# Shaping a minibinder for a DinB family protein

A phenylalanine on a loop marks this site on a DinB family protein from a Flavobacteriales bacterium, beside helices rich in histidine. The binder is an 83-residue helical miniprotein. All structures and binding effects here are computed, and only experiments could confirm them.

Target sequence: MQPLVAYNVSVLEKIDQVLLQLSDEEMARPSDLLFGSSVGQHFRHILEFYECLLAHVREGSFSYDRRQRNLLIETEVTAARASAVRSISLLNELREDKVLAMESELPDTPDMSSQMTTLKRELAYLADHGVHHLAMIRIALEQELKHVSFPDHLGVAASTRNFRQR

Starting binder: GVELSEEAEELQEQILELIYNYPDFNDGEITAEEYVEELKELMQRLAAIVDPEEKELVRRQLKRKFFFYINDESFENLMLFLN

Each round makes one or more swaps in the parent, the best binder so far.

## Round 1

What does F67K do in the binder's loop between helices 3 and 4?

Prediction: It ranks lower, and the parent stays. F67 rests against target F49, Y64 and D65. With lysine, no reliable pose emerges, perhaps because that aromatic patch loses its cover.

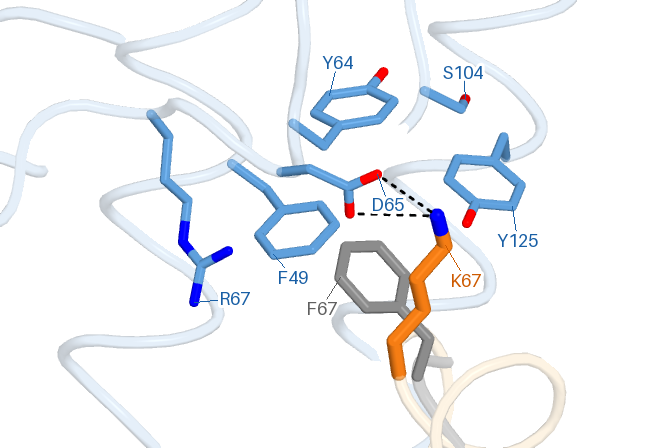
F67K near target F49, Y64 and D65, with the old side chain gray, the new one orange and target residues blue. Dashes in these pictures mark polar contacts in a single prediction; only those that persist from model to model count as bonds in the text.

## Round 2

How does Q61L fare in helix 3?

Prediction: Binding is weaker. Q61 only grazes target P107, yet the leucine variant cannot be placed confidently. So marginal a contact does not explain the loss.

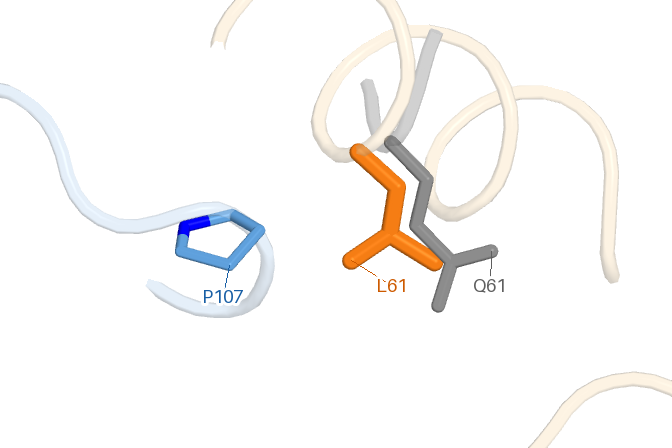
Q61L beside target P107.

## Round 3

What follows from L57Y in helix 3, with F68V and I70K in the loop?

Prediction: The trio ranks lower. The pose becomes uncertain. L57 and I70 hardly meet the target, whereas F68 lies against target Y125, D128 and H129. Losing its ring is a plausible cause, though untested alone here.

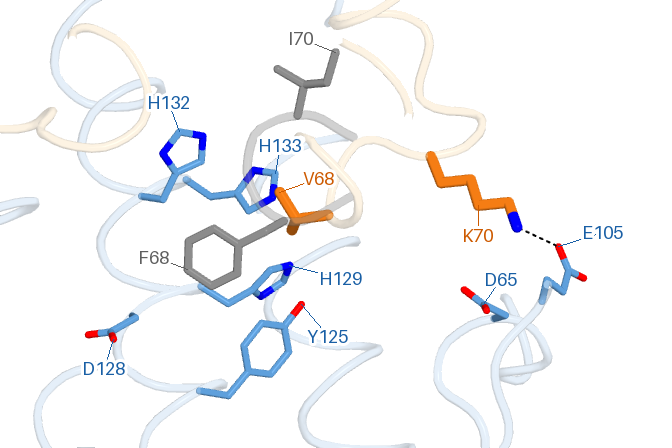
F68V and I70K near target Y125, H129 and H133.

## Round 4

What about Y22V in helix 1?

Prediction: Binding weakens. Y22 hydrogen-bonds to the backbone of target L33 and leans on M136 and I139. Valine gives no dependable pose and is probably too short to fill this hydrophobic space.

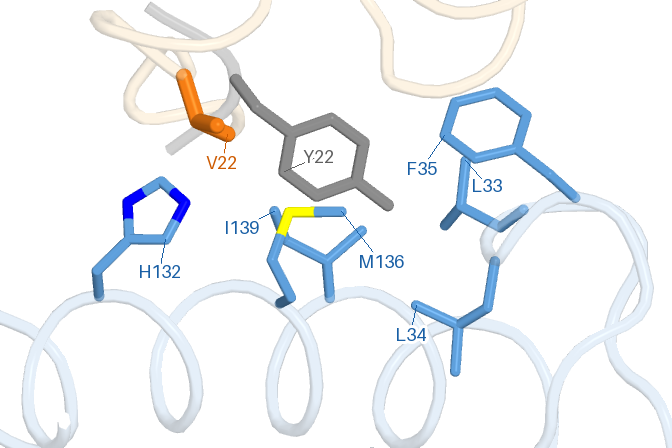
Y22V among target L33, M136 and I139.

## Round 5

How do F25K in helix 1 and the loop swaps N26V and N71E combine?

Prediction: The rank is about the same, so the parent stays. Position 25 lets go of target I139, while V26 keeps touching it. E71 retains target H45 and trades H42 for Q41. These changes may be minor or may cancel.

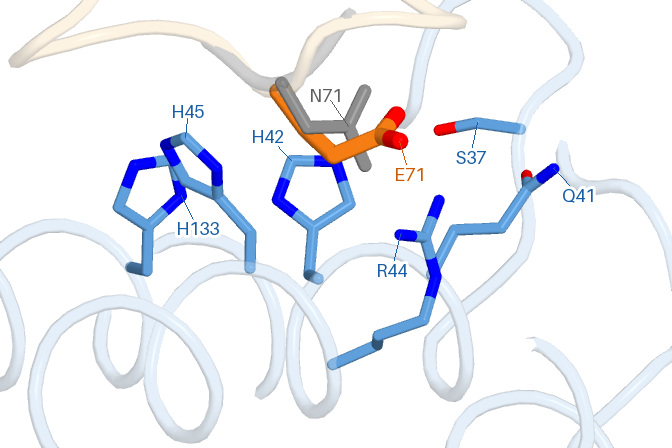
N71E near target Q41, H42 and H45.

## Round 6

What happens with F67K and Y69S in the loop, plus S74A in helix 4?

Prediction: This set ranks higher and becomes the parent. K67 makes no lasting contact. S69 keeps the backbone hydrogen bond to target H132, which needs no ring. A74 gives up serine's hydrogen bonds but still touches target F35.

Binder F68 also moves from target Y125, D128 and H129 to H45. That rearrangement may explain why F67K, unfavorable alone, is tolerated here, but no single swap can take the credit.

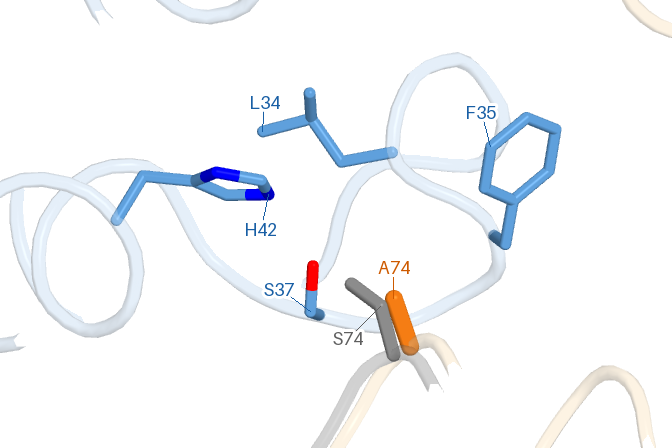
S74A near target L34, F35, S37 and H42.

## Round 7

What does E73N do in helix 4?

Prediction: Binding comes out weaker. E73 touches target Q41 and forms a salt bridge with R44, despite the like charge of target E74 nearby. Neutral asparagine cannot form that bridge, which may be why no clear pose is found.

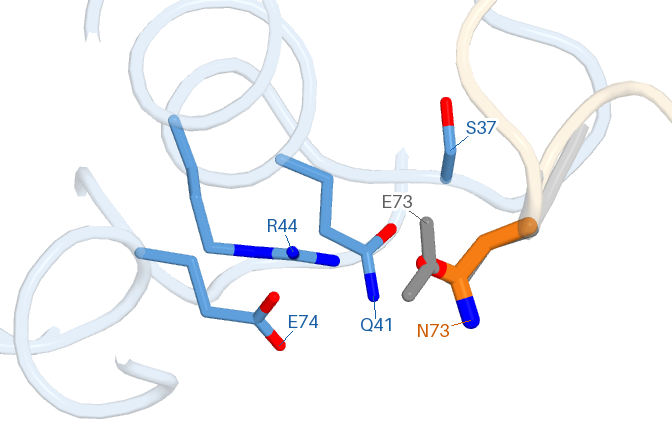
E73N near target Q41, R44 and E74.

## Round 8

How does V36A fare in helix 2?

Prediction: It ranks below the parent. V36 sits against target L33, and the alanine variant has no trustworthy pose. A lone methyl group probably offers too little hydrophobic surface.

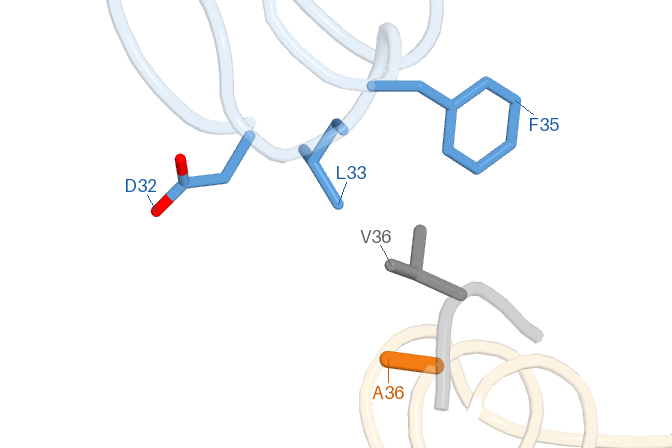
V36A near target L33 and F35, with the variant laid onto the parent's pose.

## Round 9

What comes of F68P in the loop?

Prediction: Binding is far weaker. In this parent, F68 nestles against target H45, F49, Y64 and D65, and its backbone hydrogen-bonds to H45 and H133. Proline removes both the aromatic ring and the backbone NH, and restricts the loop's shape. Any of these could account for the unresolved pose.

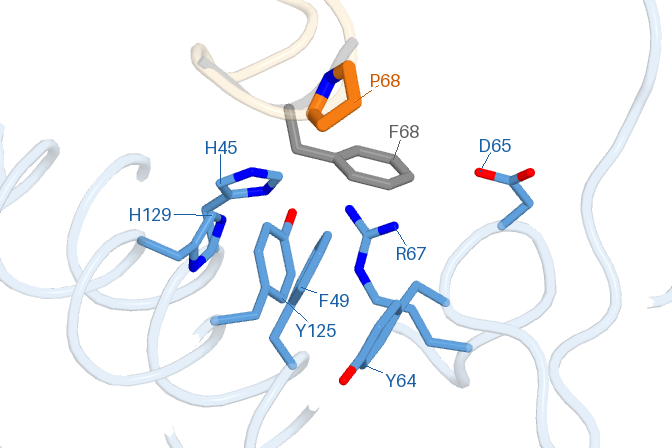
F68P near target H45, F49, Y64 and D65.

## Round 10

And R64H in helix 3?

Prediction: It ranks higher and is carried forward. R64 has no persistent contact in this parent, whereas histidine settles against target P107. A compact ring may suit proline's surface better than a long, flexible chain. Binder K63 and D72 also gain salt bridges to target E105 and R67, respectively.

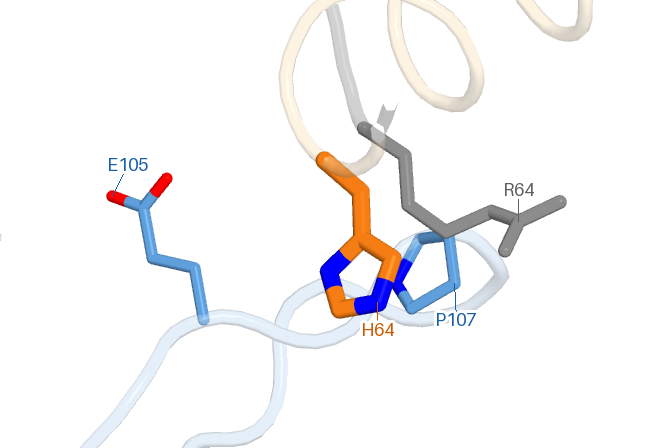
R64H beside target E105 and P107.

## Round 11

What do P52E in helix 3 and the loop swaps S69G and I70L do together?

Prediction: They rank lower. Position 52 stays away from the target, and G69 preserves the backbone bond to target H132. Position 70 shifts from target M136 to F35, while binder F68 loses its backbone bond to H45. A disturbed loop is a possible cause.

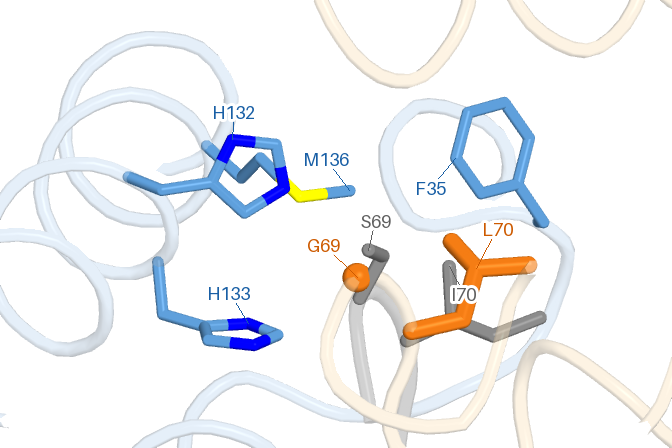
I70L and S69G near target F35, H132 and M136.

## Round 12

What does Y22F do in helix 1?

Prediction: Binding is essentially unchanged, and the parent is kept. Without the hydroxyl, the hydrogen bond to target L33 disappears, but the ring lies against L33, M136 and I139. Alongside Y22V, this suggests that the ring matters more than the bond.

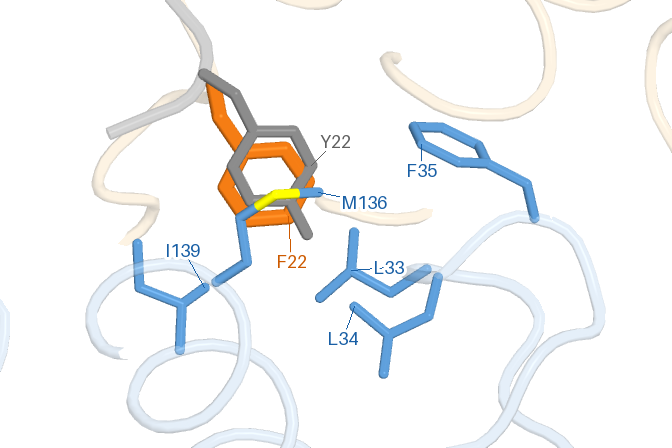
Y22F among target L33, M136 and I139.

## Round 13

How does N71H fare in the loop?

Prediction: It ranks far lower. N71 hydrogen-bonds to target S37 and H42 and fits against Q41 and H45. Histidine yields no convincing pose; its rigid ring may be too bulky for this polar niche.

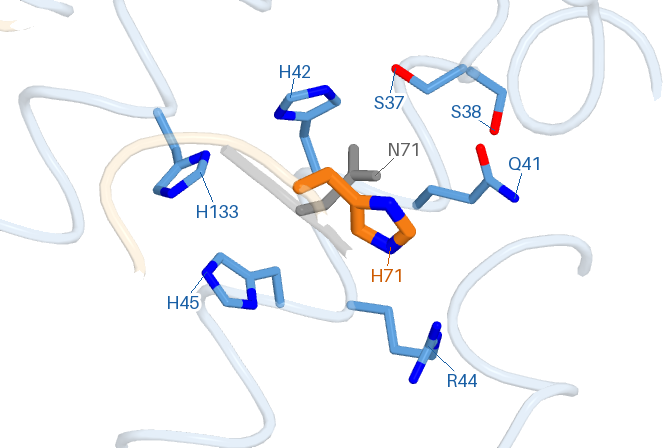
N71H near target S37, Q41, H42 and H45.

## Round 14

What about L39V in helix 2?

Prediction: Binding is far stronger, making this the new parent. Both side chains touch target F35, so that contact alone does not explain the gain. The smaller valine may let the binder reseat: its P23 reaches target M136, D24 hydrogen-bonds to H132, and Y35 meets L33. Backbone bonds to target L33 and H45 are lost.

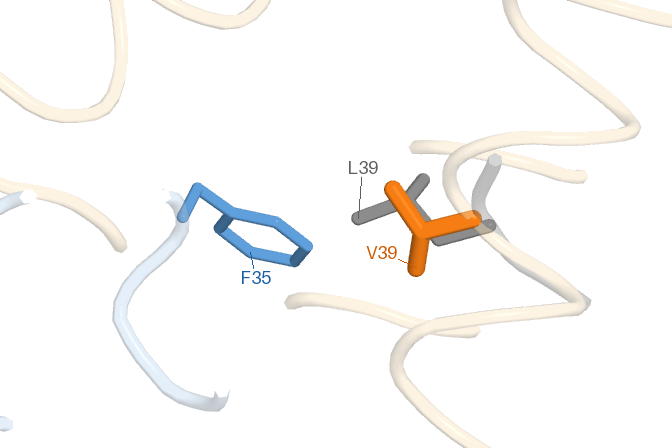
L39V beside target F35.

## Round 15

How do D24E in helix 1, E33Q in helix 2 and N71T in the loop combine?

Prediction: The combination ranks higher and becomes the parent. The longer E24 keeps the hydrogen bond to target H132 and now also lies against it. Q33 brushes target D32 and L33, and removes a negative charge near that aspartate. T71 touches target Q41 and H42 without asparagine's hydrogen bonds. Binder K40 and R60 gain salt bridges to target D32 and D108, respectively. The swaps' individual shares are unknown.

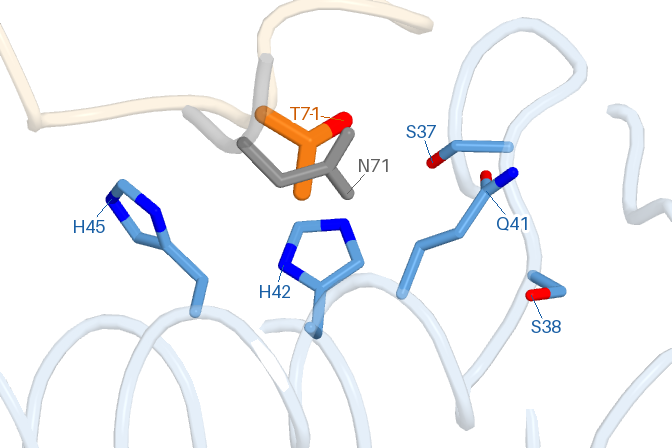
N71T near target Q41, H42 and H45.

## Round 16

What follows from Y20R in helix 1, T71S in the loop and A74L in helix 4?

Prediction: Binding is much weaker. Position 20 still only skims target H132. S71 hydrogen-bonds to target H42, and L74 presses against L34, F35 and H42. However, binder P23 loses target M136 and I139, and E24 loses its bond to H132. Leucine may wedge the partners apart, though it is not tested alone.

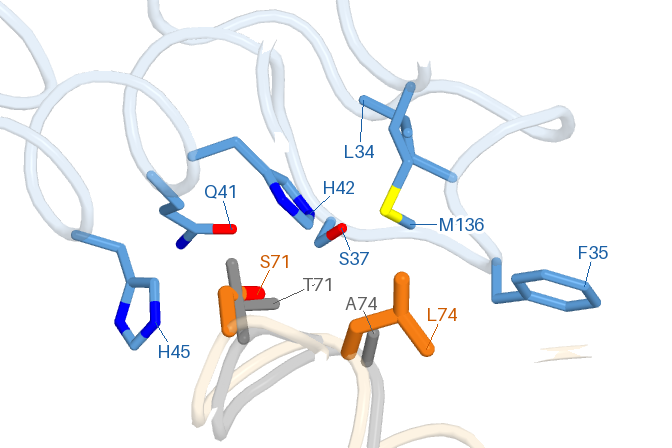
T71S and A74L near target L34, F35 and H42.

## Round 17

What does E73D do in helix 4?

Prediction: The variant ranks lower. Aspartate keeps the charge and hydrogen-bonds to target Q41, but the salt bridge to R44 is gone. A new bridge from binder K67 to target D65 does not compensate. Together with E73N, this suggests that the position needs glutamate's reach.

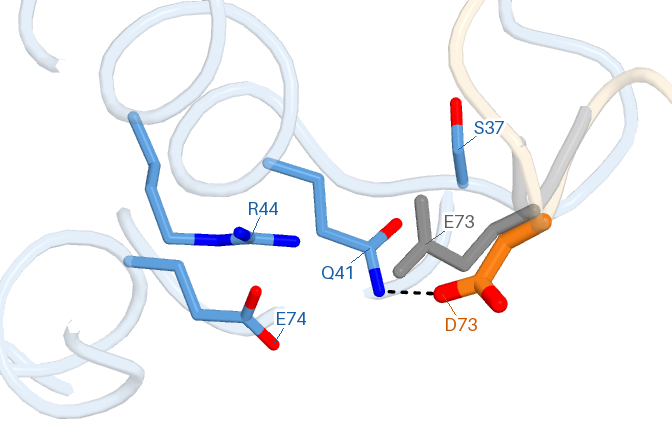
E73D near target Q41, R44 and E74.

## Round 18

How do V36L in helix 2, F68D in the loop and L78W in helix 4 fare?

Prediction: They rank far below the parent. L36 still touches target L33 and F35, and W78 still touches F35. D68 hydrogen-bonds to target Y125 but abandons H45 and Y64 and puts a negative charge near D65. That is the likeliest problem, although the larger side chains may contribute.

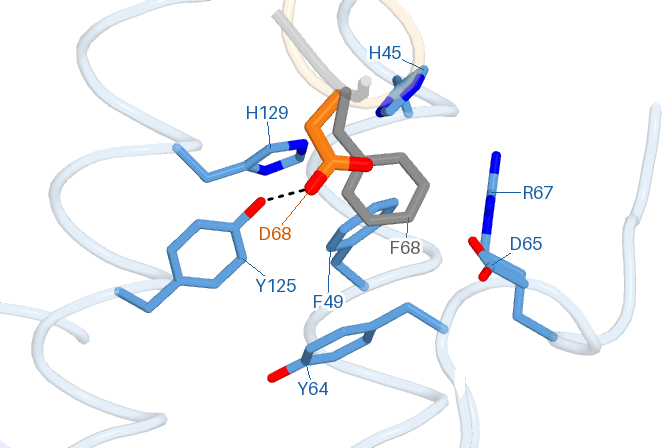
F68D near target H45, F49, D65 and Y125.

## What this target wants

The best design comes from round 15 and carries D24E, E33Q, L39V, R64H, F67K, Y69S, N71T and S74A. It ranks far above the start, with a confidently predicted interface.

Final binder: GVELSEEAEELQEQILELIYNYPEFNDGEITAQEYVEEVKELMQRLAAIVDPEEKELVRRQLKHKFKFSITDEAFENLMLFLN

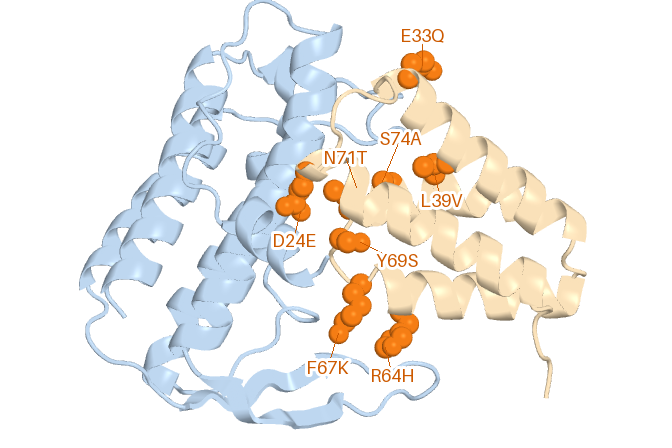
The final complex, with the target pale blue, the binder pale orange and changed side chains as orange spheres.

The predictions favor a hydrophobic cradle for target L33 and F35, formed by binder Y35, V36, V39 and L78. Valine is preferred to leucine at 39 and to alanine at 36. An aromatic ring at binder 22, supported by P23 and I70, covers the patch around target M136 and I139.

In the binder's loop, they favor F68 against target H45, F49 and Y64, with backbone bonds from positions 68 and 69 to the histidines. Compact residues appear to suit 71 and 74. Elsewhere, binder H64 suits target P107, and E73 reaches R44. Binder E24, K40 and R60 add polar links, though these are not tested separately.

The models argue against proline at 68, histidine at 71, leucine at 61 and shorter side chains at 22 or 73. Aspartate at 68 and leucine at 74 are also suspect, on evidence from combined swaps only.